Designing a minibinder against a bacterial NRDE family protein

The target, a bacterial NRDE family protein: MCLLLLAVDVMPQRPLLMLGNRDEFHARASAPATAWSDLPGVIGGRDLEAGGSWLALHASGRMAAVTNIRLLNVQRGAVSRGALVRDFLAGEISAADYVAALLRRIGDFAPFNLVVADRGEAWCLESPRARAQRLLPGVHLVSNGPLDAPWPKMQRLRRNFEAAAAAQADDAALLDLLADENHPDDAALPDTGVGLERERFLSPIFIRGDAYGTRASTLAWRAADGSTGLIERRFGPGGVALR

The starting binder: MSVLDEIAEFLPPGDSYLVAPVVDGFVRFDFERDGVRRVLFVPLEELARFFDVSPVREDDGRPYVLVRRRR

Backbone model:
Amino acid sequence: MCLLLLAVDVMPQRPLLMLGNRDEFHARASAPATAWSDLPGVIGGRDLEAGGSWLALHASGRMAAVTNIRLLNVQRGAVSRGALVRDFLAGEISAADYVAALLRRIGDFAPFNLVVADRGEAWCLESPRARAQRLLPGVHLVSNGPLDAPWPKMQRLRRNFEAAAAAQADDAALLDLLADENHPDDAALPDTGVGLERERFLSPIFIRGDAYGTRASTLAWRAADGSTGLIERRFGPGGVALR
Amino acid sequence: MSVLDEIAEFLPPGDSYLVAPVVDGFVRFDFERDGVRRVLFVPLEELARFFDVSPVREDDGRPYVLVRRRR
């Protein structure tokens, strides 16, 4: 359950940039973003229950992120969706070949969106439609529904990011875009079958709740000089910033 | 602020070196301040263009470099 913005060739000197919120139950164990002991070139937060990740990068500039699909009565898959991120970053397979191979195995997983980027291209796989597409230069958004769906939080994050990019916003200002708690009007909410009360609760970019909410806000990038980086802000129950 | 500017700001004062691990030809920097974690990888050759960087050394099989500002 997350919101992801991918910027391809938008930011000066950063050919690839991700902004994302991981929304999850506060009781679900997670590790802070750090280099992974089992894959030392990989950085990202870890899901300690499933052993995978929702957003990570490799030092070489490969990046991956996964979102869940919002549906009523979602069945657990045979394989954790977080493994999709880990497996891409553990190898050297191209983004195009990875998503093409994965199309034959989407039934192993609960429904997902996957974004993978190698050094040349970025691709999105939407498992409900069995659709893989290359992500062209520009701003792309995915949450718990279709790629670039007209969900209010996705439209709002797109507008605010484009304004921030034009203003040459720094990293802190980019991360602040993910702190937006605006609730859209009920008429604008998506209908994913979970009911209006839940659509309202899940509608902000930043979700504040005691049992469930935004757990991590992440900025990740590949720079033109070959450097990479990741910044994470962590949150606990009630949206309280963690150390 | 650029990655290089941030690294420069993190470096110890004077002629002291920062010890940084090396992974597959990338130098890793880990910063944490006020609950915000920042992890950077910089290619060793790119880092050496802007900073004074030692040859790769090992401590107990773990490669590292020493980094400081150039004059």
């Amino acid at each position: 359950m997350c919101l992801l913005l991918l910027a391809v060739d938008v930011m000066p000197q950063r050919p690839l940039l991700m902004l994302g919120n991981r929304d999850e139950f506060h009781a679900r164990a997670s590790a802070p973003a750090t280099a992974w002991s089992d894959l030392p070139g990989v950085i990202g937060g870890r899901d300690l229950e499933a052993g995978g990740s929702w957003l990570a990068l490799h030092a070489s500039g490969r990046m991956a992120a996964v979102t869940n699909i919002r549906l009523l009565n979602v069945q657990r898959g045979a394989v954790s969706r977080g493994a999709l991120v880990r497996d891409f970053l553990a190898g050297e397979i191209s983004a195009a070949d990875y998503v093409a191979a994965l199309l034959r195995r989407i039934g192993d997983f609960a429904p997902f969106n996957l974004v993978v980027a190698d050094r040349g291209e970025a691709w999105c796989l939407e498992s409900p439609r069995a659709r893989a597409q290359r992500l062209l230069p520009g701003v792309h958004l995915v949450s718990n529904g279709p790629l670039d769906a007209p969900w209010p939080k996705m439209q709002r994050l797109r507008r605010n990011f484009e304004a921030a990019a034009a203003a040459q916003a720094d990293d802190a200002a980019l991360l602040d875009l993910l702190a937006d708690e605006n609730h859209p009007d009920d008429a604008a909410l998506p209908d994913t079958g979970v009911g209006l009360e839940r659509e309202r609760f899940l509608s902000p970019i930043f979700i504040r709740g005691d049992a469930y909410g935004t757990r991590a806000s992440t900025l990740a990038w590949r720079a033109a000089d070959g450097s990479t980086g990741l910044i994470e802000r962590r949150f606990g129950p009630g949206g309280v910033a963690l150390r | 602020m650029s990655v290089l500017d941030e690294i420069a700001e993190f470096l110890p004062p004077g002629d002291s070196y920062l010890v940084a691990p090396v992974v597959d030809g990338f130098v890793r920097f880990d910063f944490e301040r006020d609950g915000v974690r920042r992890v950077l990888f910089v290619p060793l050759e790119e880092l050496a263009r802007f900073f004074d960087v030692s040859p790769v050394r090992e401590d107990d099989g773990r490669p590292y470099v020493l980094v400081r500002r150039r004059r």

Every structure and effect here comes from computational prediction, with no measurement of binding.

Is the F41R/P43A mutant predicted to gain or lose affinity compared with the incumbent, our best design so far? It loses a great deal. In the starting binder, F41 on strand 3 lies against target G41, I43 and A59, and P43 rests on target G226 and S227. The mutant cannot be placed reliably on the target. A charge in that nonpolar patch is a plausible cause, but losing the proline may matter too.

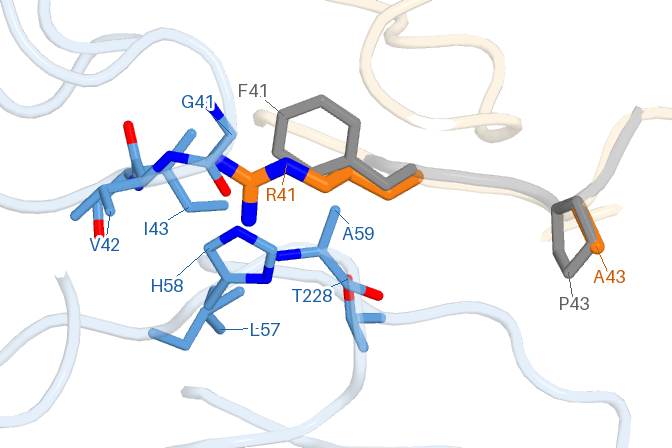
F41R and P43A laid onto the earlier pose near target G41, I43, A59 and T228, with old side chains gray, new ones orange and target residues blue. Only one of the repeated predictions is pictured each time, with dashes for its possible hydrogen bonds; some don't hold up in repeat predictions, and the text doesn't count them.

True or false: R37E would favor predicted binding? False; it strongly disfavors it. R37, also on strand 3, hydrogen-bonds to the backbone of target A33 and pairs its own backbone with target E232. Glutamate keeps neither bond. It cannot replace arginine as a hydrogen-bond donor, and its charge may be unwelcome near target E232.

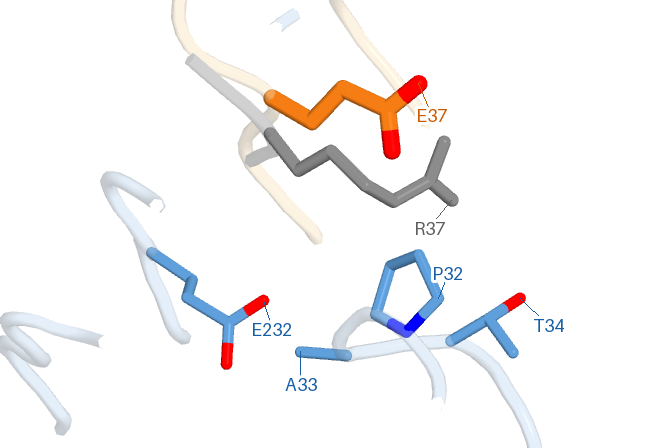
R37E beside target P32, A33, T34 and E232.

In modelled binding, is F26W/R37G an improvement or a regression? A regression. On strand 2, tryptophan touches target A59 and S60 just as phenylalanine did, while glycine gives up both of R37's hydrogen bonds. Suspicion falls on position 37, though the substitutions are not separated.

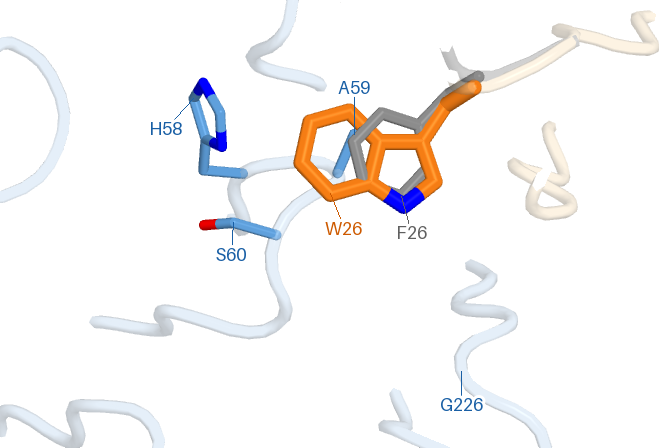
F26W beside target H58, A59, S60 and G226.

Does R37H/E46D gain or lose predicted affinity? It loses affinity. Histidine also fails to keep R37's bonds, and on helix 2 the shorter aspartate draws back from target D225. Three different replacements now point to a need for arginine's long reach and hydrogen bonding.

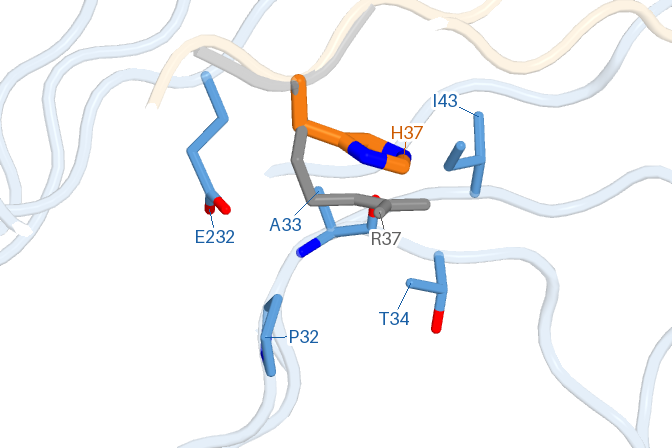
R37H beside target P32, A33, T34, I43 and E232.

True or false: D24F would favor modelled binding? False; it is essentially unaffected. The binder's loop residue D24 has no lasting contact, whereas phenylalanine reaches target P40 and G41. New contact alone does not guarantee a gain, and the incumbent stays.

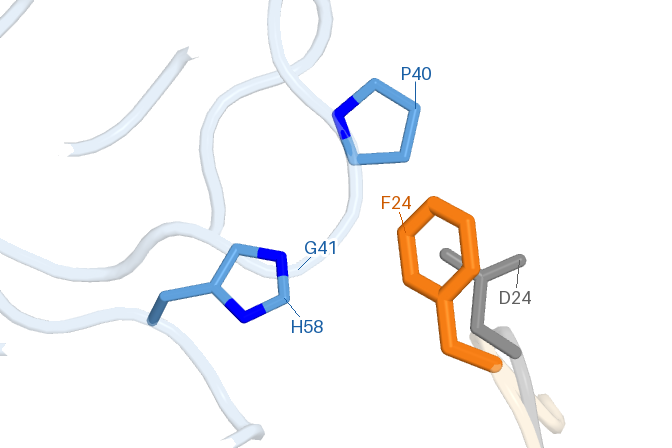
D24F beside target P40, G41 and H58.

Is V3I/D34E/R38Q/V39Y a predicted improvement or regression? A regression. Binder positions 3 and 34 are marginal before and after. Glutamine 38 keeps arginine's contact with target I231 but loses the salt bridge to target D171. Tyrosine 39 adds contact with target A33 and T34 and hydrogen-bonds to the A33 backbone, while binder R37 loses its bond there. Tyrosine may be displacing the arginine, though we cannot single out a cause.

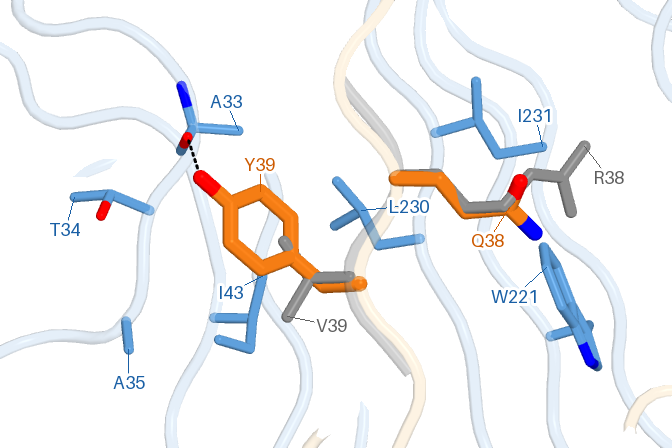
V39Y and R38Q near target A33, T34, I43, L230 and I231.

What does E32D/V36N/R38P/F41Y do to predicted affinity? It lowers it sharply, and no dependable complex emerges. Binder E32 was peripheral, but V36 lay against target R233, R38 against target I231, and F41 in the nonpolar patch. Proline lacks a backbone NH and suits strands poorly, so it may distort strand 3, although the other substitutions could contribute.

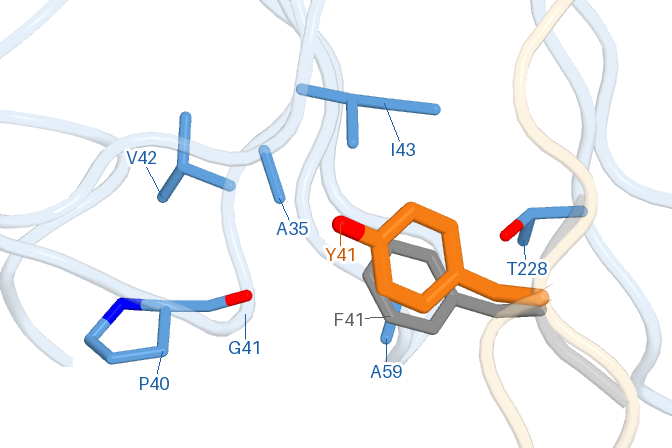
F41Y laid onto the earlier pose near target G41, I43, A59 and T228.

True or false: G35V would favor predicted binding? False; it changes little. This loop glycine only brushes the target's C-terminal end, and valine settles against target A241 and L242. Contact at this fringe seems worth little, and valine is not kept.

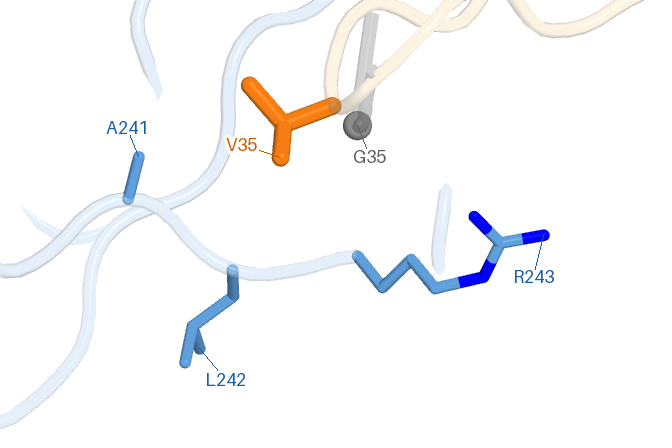
G35V beside target A241, L242 and R243.

In computed binding, is L40Y a step forward or back? A step forward. On strand 3, L40 lies against target W221; tyrosine keeps that contact and extends to target G229. An aromatic ring probably complements the tryptophan better than leucine does. This mutant becomes the incumbent.

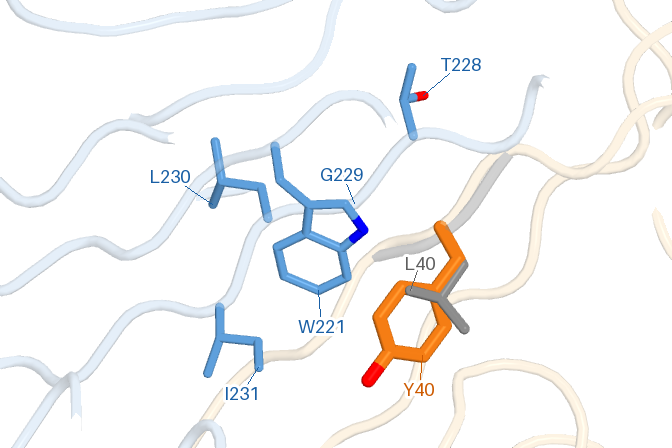
L40Y beside target W221, T228, G229, L230 and I231.

Does D24F/V39L gain or lose predicted affinity? It gains, and both substitutions carry forward. F24 meets target G41 and H58. Leucine 39 retains valine's contact with target I43 and backbone bond to target L230, and also reaches target A33 and T34. Binder R37 keeps its bonds and adds contact with target P32, while binder F41 adds target L57. Since D24F alone was neutral earlier, better filling by leucine is an attractive explanation, but the two may cooperate.

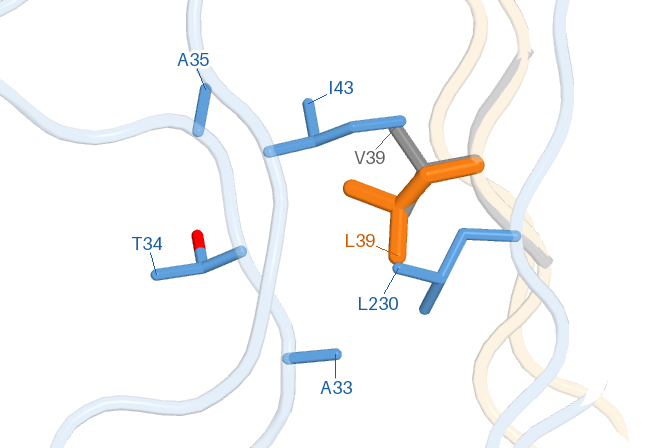
V39L beside target A33, T34, A35, I43 and L230.

True or false: V3P/R28K/G35A/L39T would favor modelled binding? False; it is heavily disfavored. Threonine 39 gives up leucine's contacts with target A33 and T34, and proline 3 loses a faint touch on target W221 and may disturb helix 1. Lysine 28 still meets target A35, as arginine did, and alanine 35 meets target R243. A smaller, more polar residue 39 is one likely cost among several.

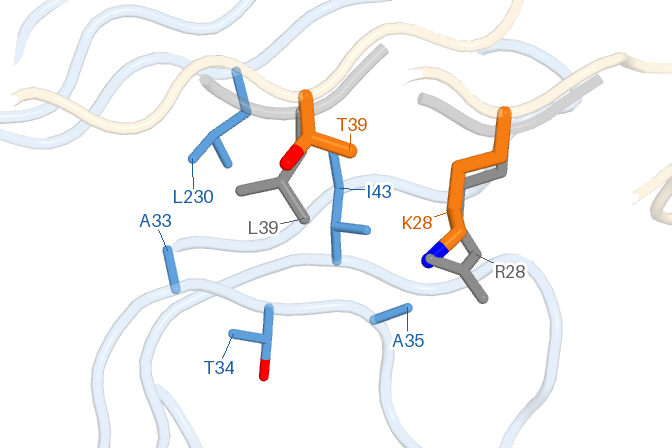
L39T and R28K near target A33, T34, A35, I43 and L230.

Is P12R/F26L/R28E/F41H a predicted improvement or regression? Neither; it performs on par and is not adopted. Binder position 12 stays off the interface, while 26 and 28 still touch target A59 and A35, respectively. Histidine 41 loses target G41 and L57, but keeps target I43 and A59 and adds a hydrogen bond to target T228. In this combination, a polar ring can apparently stand in for phenylalanine.

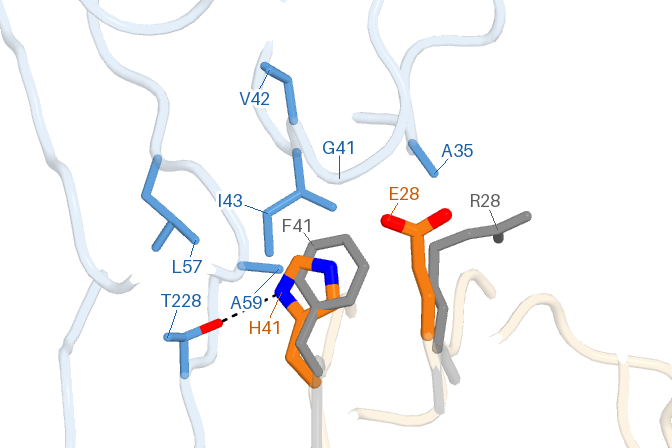
F41H and R28E near target A35, I43, L57, A59 and T228.

Is V36K expected to gain or lose affinity? It loses affinity. Valine rests against target R233. Lysine adds contact with target L175 and I231, but brings its positive charge close to that arginine, and binder R37 loses touch with target P32. Repulsion probably outweighs the extra contact.

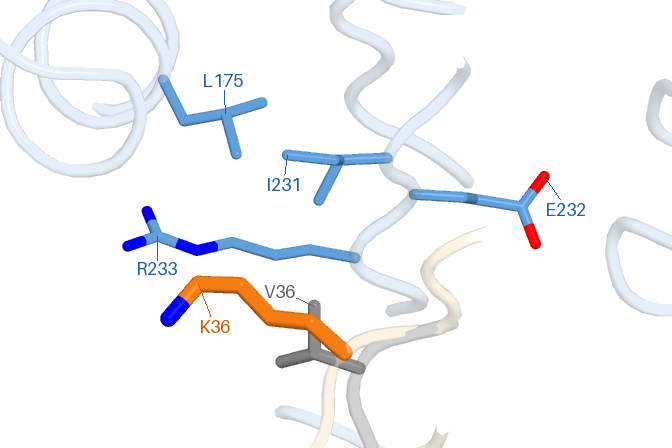
V36K beside target L175, I231, E232 and R233.

True or false: L39F/P43S would favor predicted binding? False; it suffers badly. Phenylalanine reaches the same target residues as leucine, but serine abandons proline's contacts with target G226 and S227. Binder Y40 and E46 also lose contact with target G229 and D225, respectively. Both mutants lacking P43 fare very poorly, suggesting that it seats this end of the strand, though crowding at 39 remains possible.

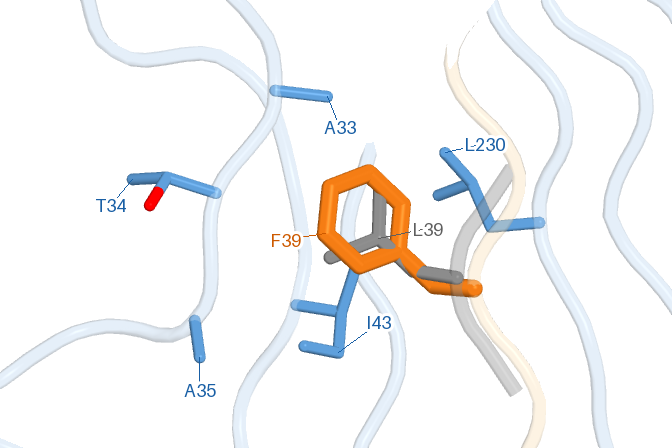
L39F beside target A33, T34, A35, I43 and L230.

In modelled binding, is V3M/E6A/E45R/D59R an improvement or a regression? An improvement, and all four enter the incumbent. On helix 1, methionine 3 lies against target S227, where valine only grazed target W221. Binder positions 6, 45 and 59 make no steady contact before or after, and Y40 even loses target G229. The contacts explain little here. Removing three acidic residues might ease the approach to the target's aspartates, but that is conjecture.

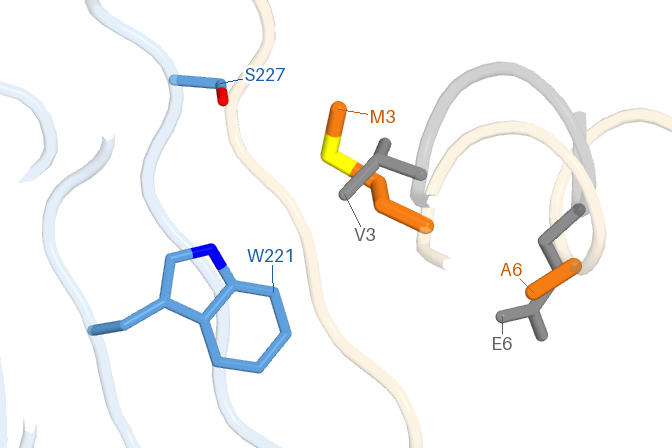
V3M and E6A with target W221 and S227.

Does M1I/R28Y gain or lose predicted affinity? Neither; affinity is conserved, and the incumbent stands. Binder residue 1 still only skims target D170 and D171. Tyrosine 28 keeps the contact with target A35, hydrogen-bonds to its backbone and reaches target I43, without evident benefit. Position 28 appears permissive.

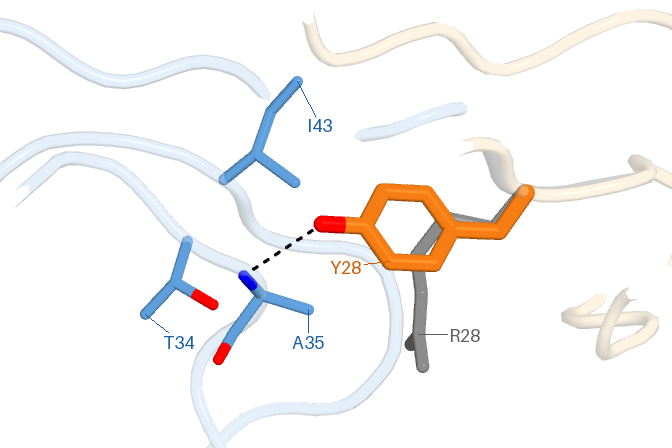
R28Y beside target T34, A35 and I43.

True or false: E46D would favor computed binding? False; it is about the same, so glutamate stays. Aspartate withdraws from target D225, perhaps trading lost contact for less repulsion, and a salt bridge appears between binder E32 and target R234. This neutral result suggests that R37H caused the earlier R37H/E46D loss, although the background has changed.

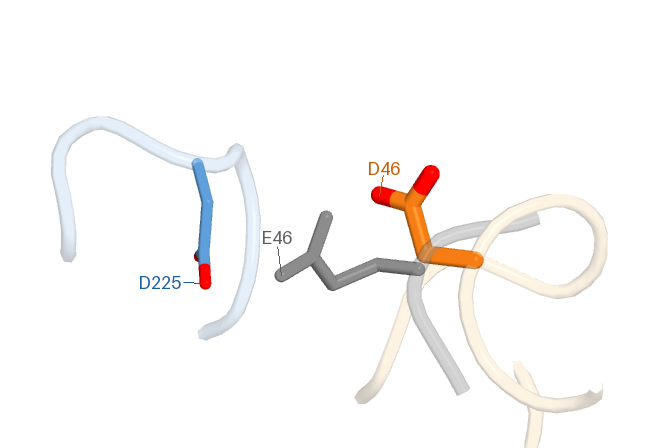
E46D beside target D225.

The best design overall carries V3M, E6A, D24F, V39L, L40Y, E45R and D59R. It is predicted to bind far better than the start, with a confidently modelled interface.

Its sequence: MSMLDAIAEFLPPGDSYLVAPVVFGFVRFDFERDGVRRLYFVPLRELARFFDVSPVRERDGRPYVLVRRRR

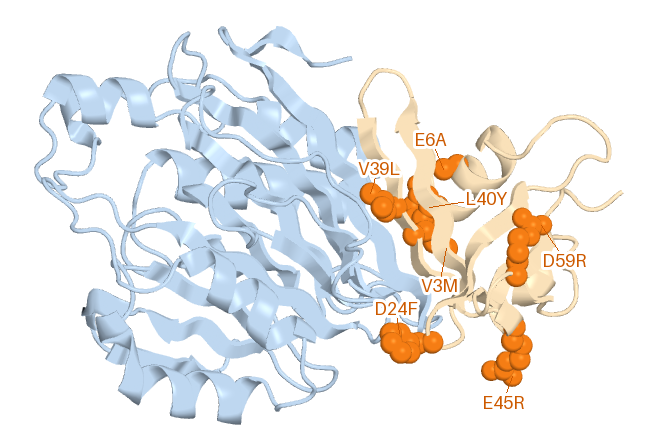
The final complex, with the target pale blue, the binder pale orange and side chains that differ from the start as orange spheres.

What, then, does this target want? The predictions favor a binder strand that pairs along the target's own, with binder 37, 39 and 41 making backbone bonds to target E232, L230 and T228. They favor arginine at 37 to reach the backbone of target A33, a medium-sized hydrophobe such as leucine at 39 against target A33, T34 and I43, and tyrosine at 40 against target W221. Position 41 suits phenylalanine over target I43, L57 and A59, with histidine tolerated in one combination, and proline at 43 covers target G226 and S227.

Around this core, the best model has F24 by target P40, G41 and H58, M3 on target S227, and fewer acidic residues, though their individual benefits are unresolved. Binder positions 28, 35 and 46 allow some latitude. The predictions argue against replacing R37 or putting a positive charge at 36 beside target R233. Less certainly, because these substitutions came with others, they discourage proline at 38, threonine or a large aromatic at 39, arginine or tyrosine at 41, and the loss of P43.